# A helical minibinder against BetI_3

The starting design was a 75-residue, three-helix minibinder modelled against BetI_3, a protein from Rhodobacterales.

Target sequence: MDGSKPYHHGDLRAALLDAAEAELAESGVEGFSLRKVARRAGVSHAAPAHHFGDANGLLTALAAQGFERLVAMSEAADDPRAGARTRALIYGGAYVAFAVEHTALFRLCFSSGRPDYRDPALRIAADAAFERLAGFVAELDGRPTEWNAEGLRHSYAVWAVTHGLADLLSSGKMHHLSDLPPEARDRMVADLIATSLDAGSGHGPADD

Starting binder: SLADLDLDDPDIRMALKLARYLVAKYLKETGKSSEGAEEQIAVTTKLLARPYRFYKRNNGGNRKAFVKKYKKQFQ

This is the structural model for those sequences.
Amino acid sequence: MDGSKPYHHGDLRAALLDAAEAELAESGVEGFSLRKVARRAGVSHAAPAHHFGDANGLLTALAAQGFERLVAMSEAADDPRAGARTRALIYGGAYVAFAVEHTALFRLCFSSGRPDYRDPALRIAADAAFERLAGFVAELDGRPTEWNAEGLRHSYAVWAVTHGLADLLSSGKMHHLSDLPPEARDRMVADLIATSLDAGSGHGPADD
Amino acid sequence: SLADLDLDDPDIRMALKLARYLVAKYLKETGKSSEGAEEQIAVTTKLLARPYRFYKRNNGGNRKAFVKKYKKQFQ
């Protein structure tokens, strides 16, 4: 018997990306290599280079998959009949869940210089992730989205709070919060993000 | 691959046309090999379809503005 198992799938690219994610989690960006990915996936040594060019090309594709997973998680949790505030909170919750559940991808997407943001797939996926949040915030504020720094002021405030929570929780820096039961932790996360949503809409302590 | 795209869907056909442009421009500007370009085009097409549908739902279906945005962004 030739000892090879038929690859099931027409989806070698997906298998390589799964192996790459596992390899990234184990080795970090510094130890990442196409050879290790091919070995983990049980495929030809040449297969990763054929699909991705080099290690940075594979990390670029993996980062795009990371942003896509974030958006997919937010869509799965979304209630399209809810108002913009609720939909923004659902997005923020999904963002924090992504960071905690997929920490290696989260760090690749937001904390690495290796992915090439000139790559159309990565740029598109990254933009879609941010613009989904910015769209909800703009709708909450009753304004068309203006794609400049001033028009994105409130979106950036919401993103900074959400990202800070994601980063601190995934790094183990908020143990009083992370030690709560999952539902209580998620509710606290939502409450913290809601402060940033509510403050930017002109609703704050100064109104007292 | 390209063979997996739903070309009966006009949103996919629009995304494919834009993806071909963007991938060709990227490969030219970076000097990267065109080996695997069809796979890269297929992936980019699928990734464009989602934000395009979201954009249409929230911006009155302005396809030209969406295309212009992405062409400008990759200059």

Binder helix 2 ran along the target from Arg13, past Glu68 and Glu75, to the helix carrying Ile124 and Ala128. Helices 1 and 3 met the stretch from target Asp116 to Glu131, and the loop before helix 2 reached target His50. All structures and binding effects described here were computed, and however plausible, none was measured. Each mutant was made from the best design so far, called the baseline, and compared with it.

## Helices 2 and 3 along the target's helices

Q73D changed a helix 3 glutamine that hydrogen-bonded to target Asp127. Compared with the baseline, it was predicted to preserve affinity. Asp73 placed a like charge near Asp127 at no evident cost, suggesting that this contact mattered little. The starting design remained the baseline.

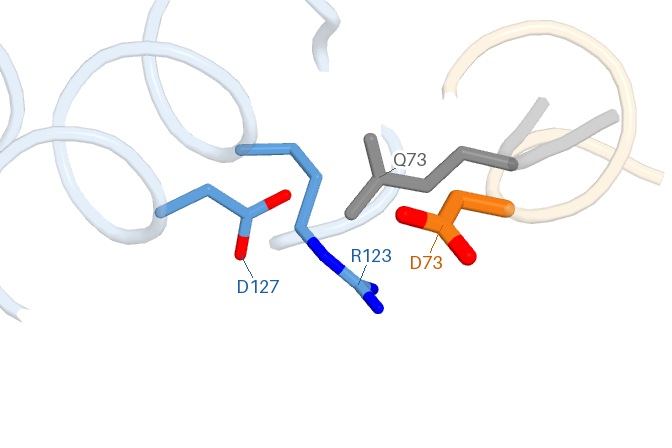
Q73D beside target Arg123 and Asp127, with the old side chain in gray, the new one in orange and target residues in blue. The close-ups each come from a single predicted structure, whose polar contacts are dashed; the description keeps to bonds found in a majority of the models.

Y70Q replaced a helix 3 tyrosine that rested against target Ile124. The mutant was expected to bind about as well as the baseline and was not kept. Gln70 only grazed Ile124, so the ring seemed dispensable, perhaps because other binder residues also covered that side chain.

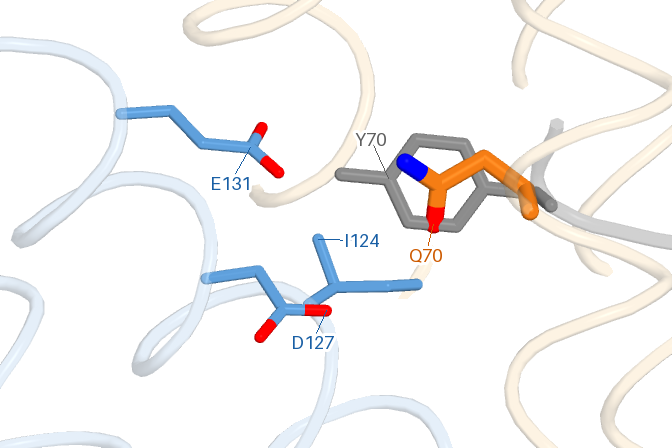
Y70Q with target Ile124, Asp127 and Glu131.

R50H changed the helix 2 arginine that formed salt bridges with target Glu68 and Glu75 and lay against Val71. Next to the baseline, the mutant was predicted to bind far worse. It could not be placed reliably on the target. Histidine is shorter and mostly neutral, and probably could not bridge the two carboxylates.

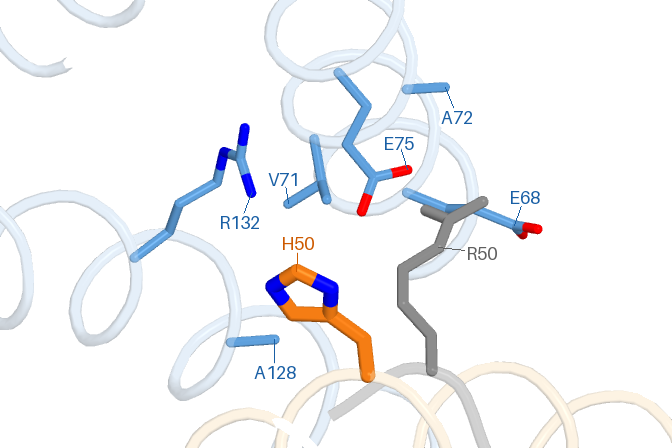
R50H among target Glu68, Val71, Glu75 and their neighbors.

L48D replaced a helix 2 leucine in contact with target Ile124. All told, modelled binding was much weaker, and the mutant's position on the target was uncertain. A carboxylate is costly to bury against a hydrocarbon side chain, and aspartate may also have destabilized the helix.

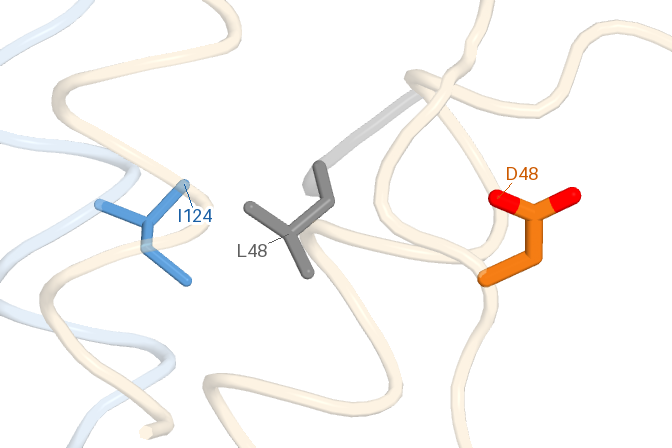
L48D near target Ile124, with the mutant laid onto the baseline pose.

## The contacts around target Pro120 and His50

L22E/E35N changed the helix 1 leucine that touched target Pro120 and the loop glutamate that lay against target His50 and hydrogen-bonded to it. The pair was predicted to reduce affinity. Glu22 still met Pro120, but Asn35 made no lasting contact. Either the lost histidine contact or the new charge beside the proline could have been responsible.

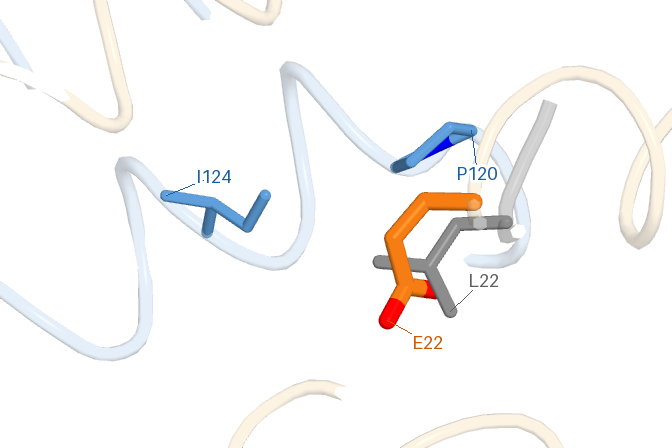
L22E with target Pro120 and Ile124.

F74Q removed a helix 3 ring that covered target Pro120, Arg123 and Ile124. The mutant was expected to bind about as tightly as the baseline, which stayed in place. Gln74 had no persistent contact with the target, so the phenylalanine apparently contributed less than its contacts suggested.

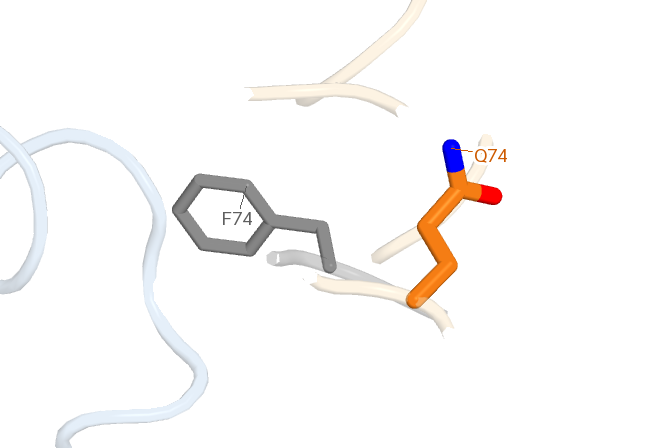
F74Q, with the baseline binder laid onto the mutant's pose and no target residue close enough to be drawn.

V43M/F74L changed the same phenylalanine along with a helix 2 valine that touched target Arg13. Next to the baseline, predicted binding was worse. Met43 met target Ala64 and Ala121 instead, Leu74 touched only Pro120, and binder Phe54 lost target Arg132. Since glutamine had been tolerated at 74, the longer side chain at 43 was the likelier cause, though it was not tested alone.

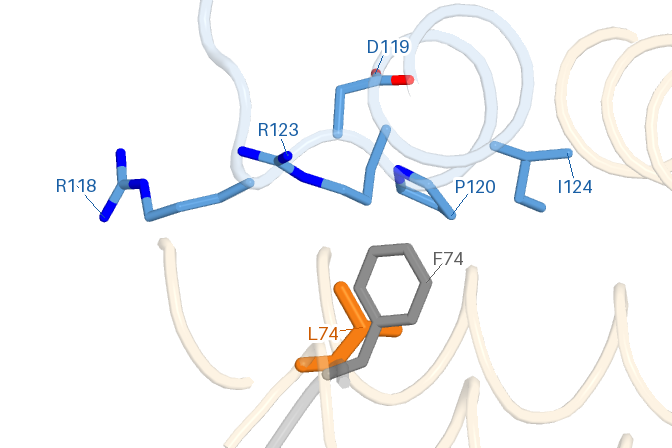
F74L beside target Pro120, Arg123 and Ile124.

G36N added a side chain to a loop glycine that had no regular contact with the target. All told, the mutant was predicted to bind more strongly. Asn36 hydrogen-bonded to the backbone of target His50 and rested against His51. Its small amide probably suited this spot by reaching an exposed backbone group without adding much bulk. This mutant became the baseline.

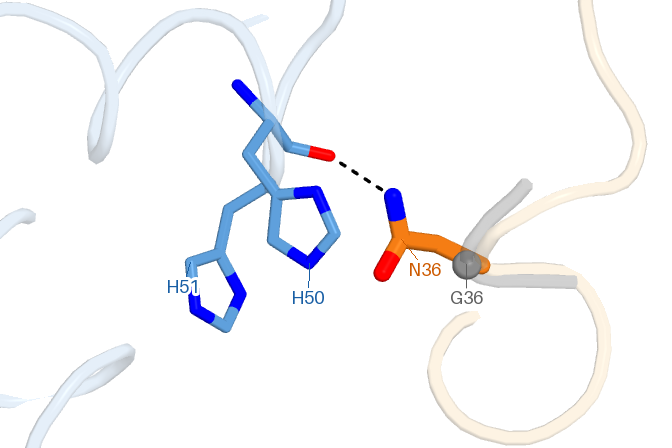
G36N next to target His50 and His51.

## The face toward target Ile124 and Glu131

N58Q/K69F changed a helix 2 asparagine with no stable target contact and a helix 3 lysine that formed a salt bridge with target Glu131. The pair was predicted to enhance affinity greatly. The new side chains hardly explained this, since Gln58 only brushed target Thr145 and Phe69 held no contact. Elsewhere, binder Pro51 moved from target Ala128 to Ile124, Phe54 gained target Glu131 and Trp147, and Gln73 lost its bond to Asp127. Helix 2 may have seated better, but neither change could be credited alone. Both were carried forward with G36N as the new baseline.

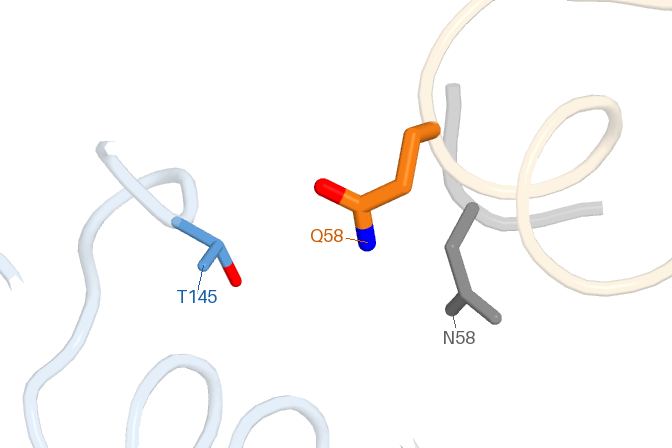
N58Q near target Thr145.

T44D/F74S changed a helix 2 threonine at the fringe of target Pro120, Ala121 and Ile124, together with the phenylalanine over Pro120, Arg123 and Ile124. The mutant was expected to bind much less tightly than the baseline. Neither new residue engaged the target, and the binder shifted: Tyr26 lost its bond to target Asp116, Arg50 left Val71, and Phe54 left Trp147. Given the earlier tolerance at 74, a charge beside that nonpolar patch was the more likely cause, though the two changes were not separated.

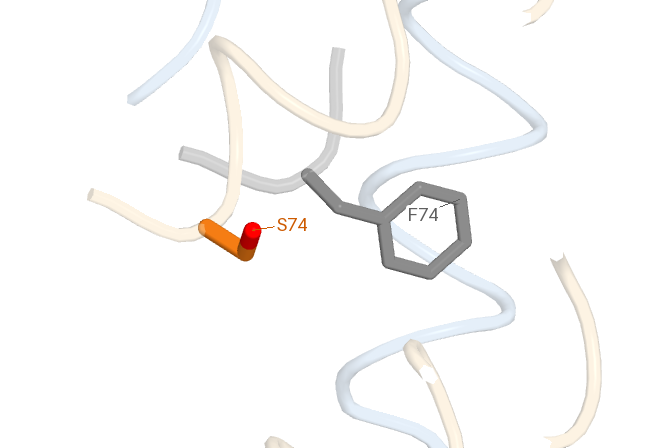
F74S, with the baseline binder laid onto the mutant's pose and no target residue near enough to be drawn.

## The target loop at Asp116 and its surroundings

Y26Q/N36Y changed the helix 1 tyrosine that hydrogen-bonded to target Asp116 and lay across Arg118, Asp119 and Pro120. It also replaced the loop asparagine, whose backbone partner in this baseline was target His51. Next to the baseline, predicted binding was far worse. Gln26 bonded to Asp119 and touched Pro120, while Tyr36 bonded to His50 and met both histidines. Binder Pro51 and Phe74 both lost target Ile124. The new bonds apparently did not make up for the lost contacts, though either change could have contributed.

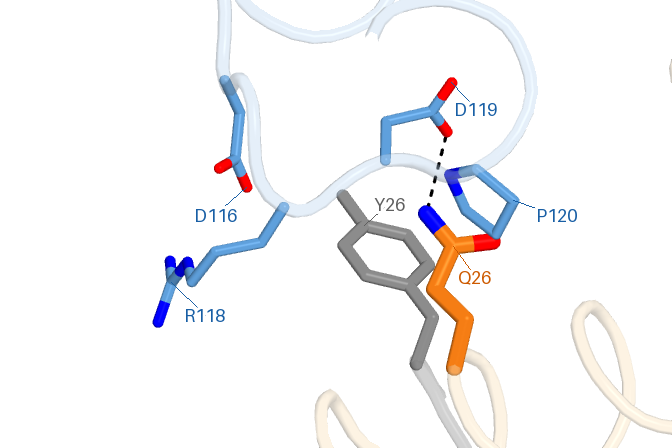
Y26Q against target Asp116, Arg118, Asp119 and Pro120.

K32Q changed a loop lysine that lay just within reach of target Asp54 and Asp116. All told, the mutant was predicted to bind more weakly. Gln32 only skimmed Asp116. Binder Glu35 no longer lay against target His50, although Phe54 gained target Gly135. The lysine's charge had probably attracted the two aspartates even without a firm salt bridge.

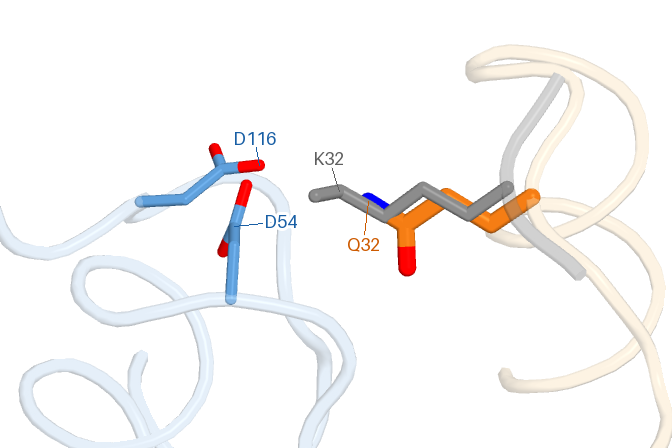
K32Q between target Asp54 and Asp116.

Q40R/L47V changed two helix 2 residues, a glutamine now only loosely touching target Asp119 and a leucine set against target Glu68 and Ala121. Compared with the baseline, the pair was predicted to reduce affinity. Arg40 formed a salt bridge with Asp119, and Val47 kept the leucine's partners and added Ile124. However, binder Pro51 slid from Ile124 back to Ala128, and Phe54 lost Glu131 and Trp147, the latter now touched by Phe69. Reseating of the helix may have outweighed the new salt bridge.

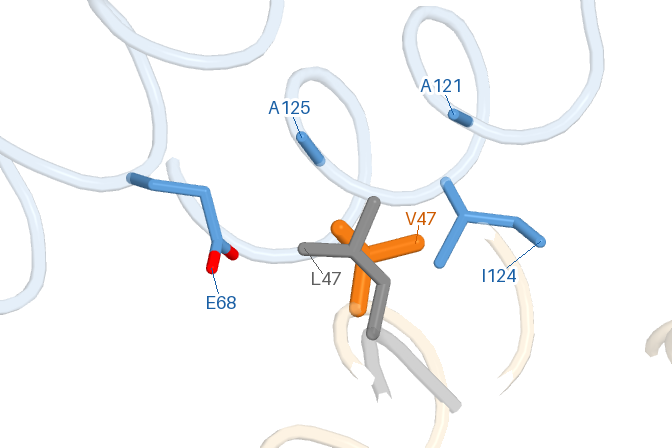
L47V among target Glu68, Ala121, Ile124 and Ala125.

F74W enlarged the ring over target Pro120, Arg123 and Ile124. The mutant was expected to bind about as well as the baseline and was not kept. Trp74 touched the same residues, and binder Phe54 gained target Gly135. As with glutamine, the result suggested a permissive position near the binder's end.

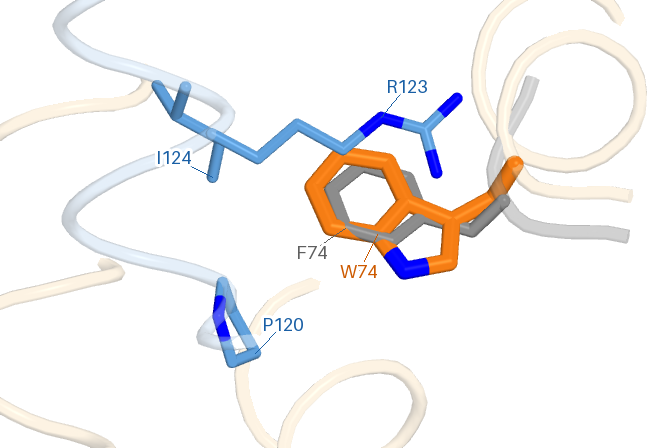
F74W over target Pro120, Arg123 and Ile124.

E35T shortened the loop glutamate that leaned on target His50 and hydrogen-bonded to it. Next to the baseline, modelled binding was far worse. Thr35 scarcely reached the histidine, and a new salt bridge between binder Lys32 and target Asp116 did not compensate. Like asparagine earlier, threonine probably lacked the length and charge to hold His50.

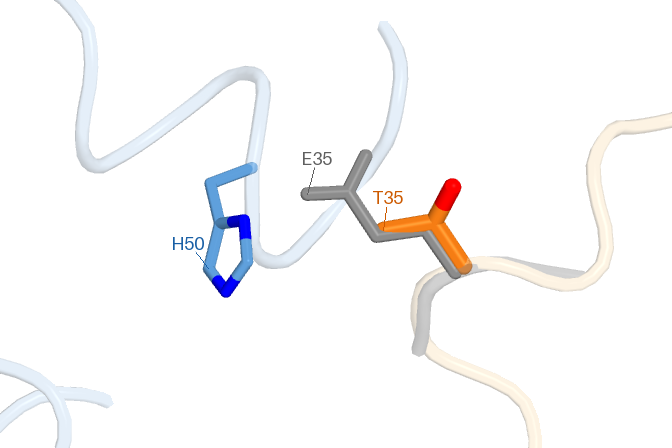
E35T beside target His50.

Y26L put an aliphatic side chain in place of the tyrosine spanning target Asp116, Arg118, Asp119 and Pro120. All told, predicted binding was much weaker, with no dependable placement on the target. Leucine has neither a hydroxyl for Asp116 nor a flat ring to lay along the loop, so hydrophobicity alone seemed insufficient.

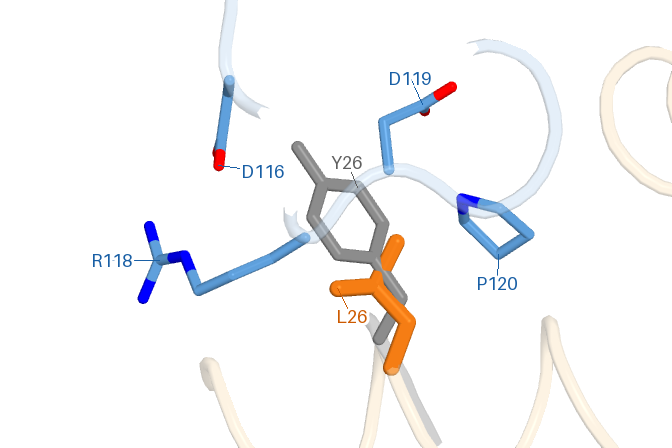
Y26L with target Asp116, Arg118, Asp119 and Pro120.

Y26M/K32S changed that tyrosine together with the lysine near target Asp54 and Asp116. The pair was predicted to reduce affinity sharply. Met26 retained only Pro120, and Ser32 made no sustained contact. Binder Glu35 no longer lay against His50, Pro51 traded Ile124 for Ala128, and Phe54 moved to Arg132 as Phe69 took over Glu131. Both positions had been sensitive to single changes, so both may have contributed.

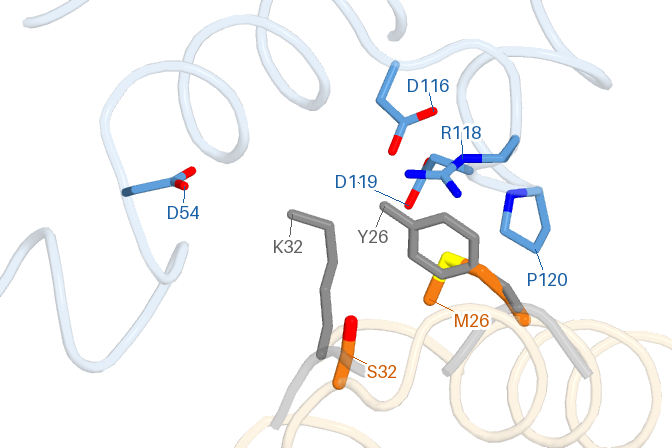
Y26M/K32S near target Asp54, Asp116, Arg118, Asp119 and Pro120.

Y26E placed an acid where the tyrosine had bonded to target Asp116 and covered Arg118 through Pro120. The mutant was expected to bind far less tightly than the baseline, and its pose could not be established. Glutamate lacked the ring and hydroxyl, as had every replacement here, and was probably also repelled by Asp116 and Asp119.

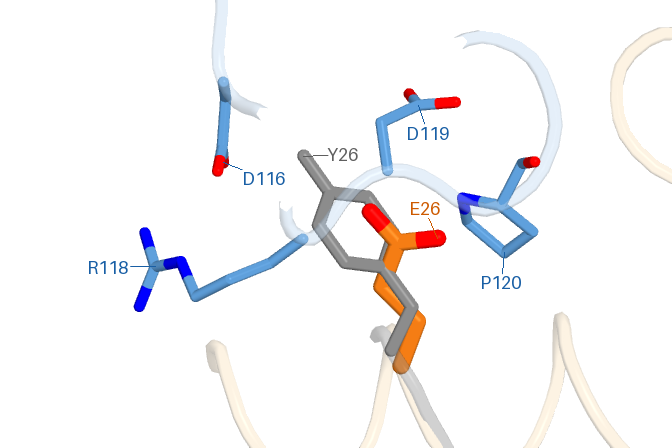
Y26E by target Asp116, Arg118, Asp119 and Pro120, with the mutant laid onto the baseline pose.

## The whole interface

The best design was G36N/N58Q/K69F. It was predicted to bind far better than the starting design, and its interface was modelled with confidence.

Final binder: SLADLDLDDPDIRMALKLARYLVAKYLKETGKSSENAEEQIAVTTKLLARPYRFYKRQNGGNRKAFVKFYKKQFQ

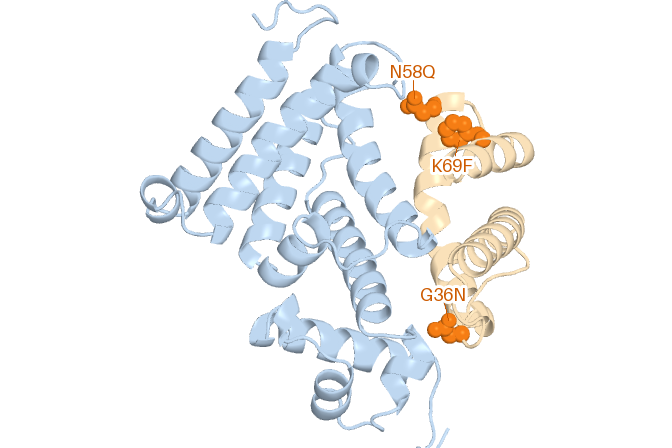
The final complex, with the target in pale blue, the binder in pale orange and the side chains that differ from the start as orange spheres.

The predictions favored tyrosine at binder position 26, with its ring along the target's Arg118 to Pro120 and its hydroxyl at Asp116. On helix 2 they favored a long cation, Arg50, between target Glu68 and Glu75, and a hydrophobic Leu48 against target Ile124. In the binder's loop, they favored a long acidic side chain at 35 and a small amide at 36 for target His50 and His51, with a positive charge at 32 near target Asp54 and Asp116.

Gln58 and Phe69 were favored as a pair, possibly because they let Pro51 settle on target Ile124 and Phe54 on target Glu131 and Trp147. Binder positions 70, 73 and 74 tolerated the single changes tried. The predictions argued against replacing Tyr26, shortening Glu35 or Arg50, neutralizing Lys32, or bringing an acid from helix 2 against the nonpolar patch at target Ile124.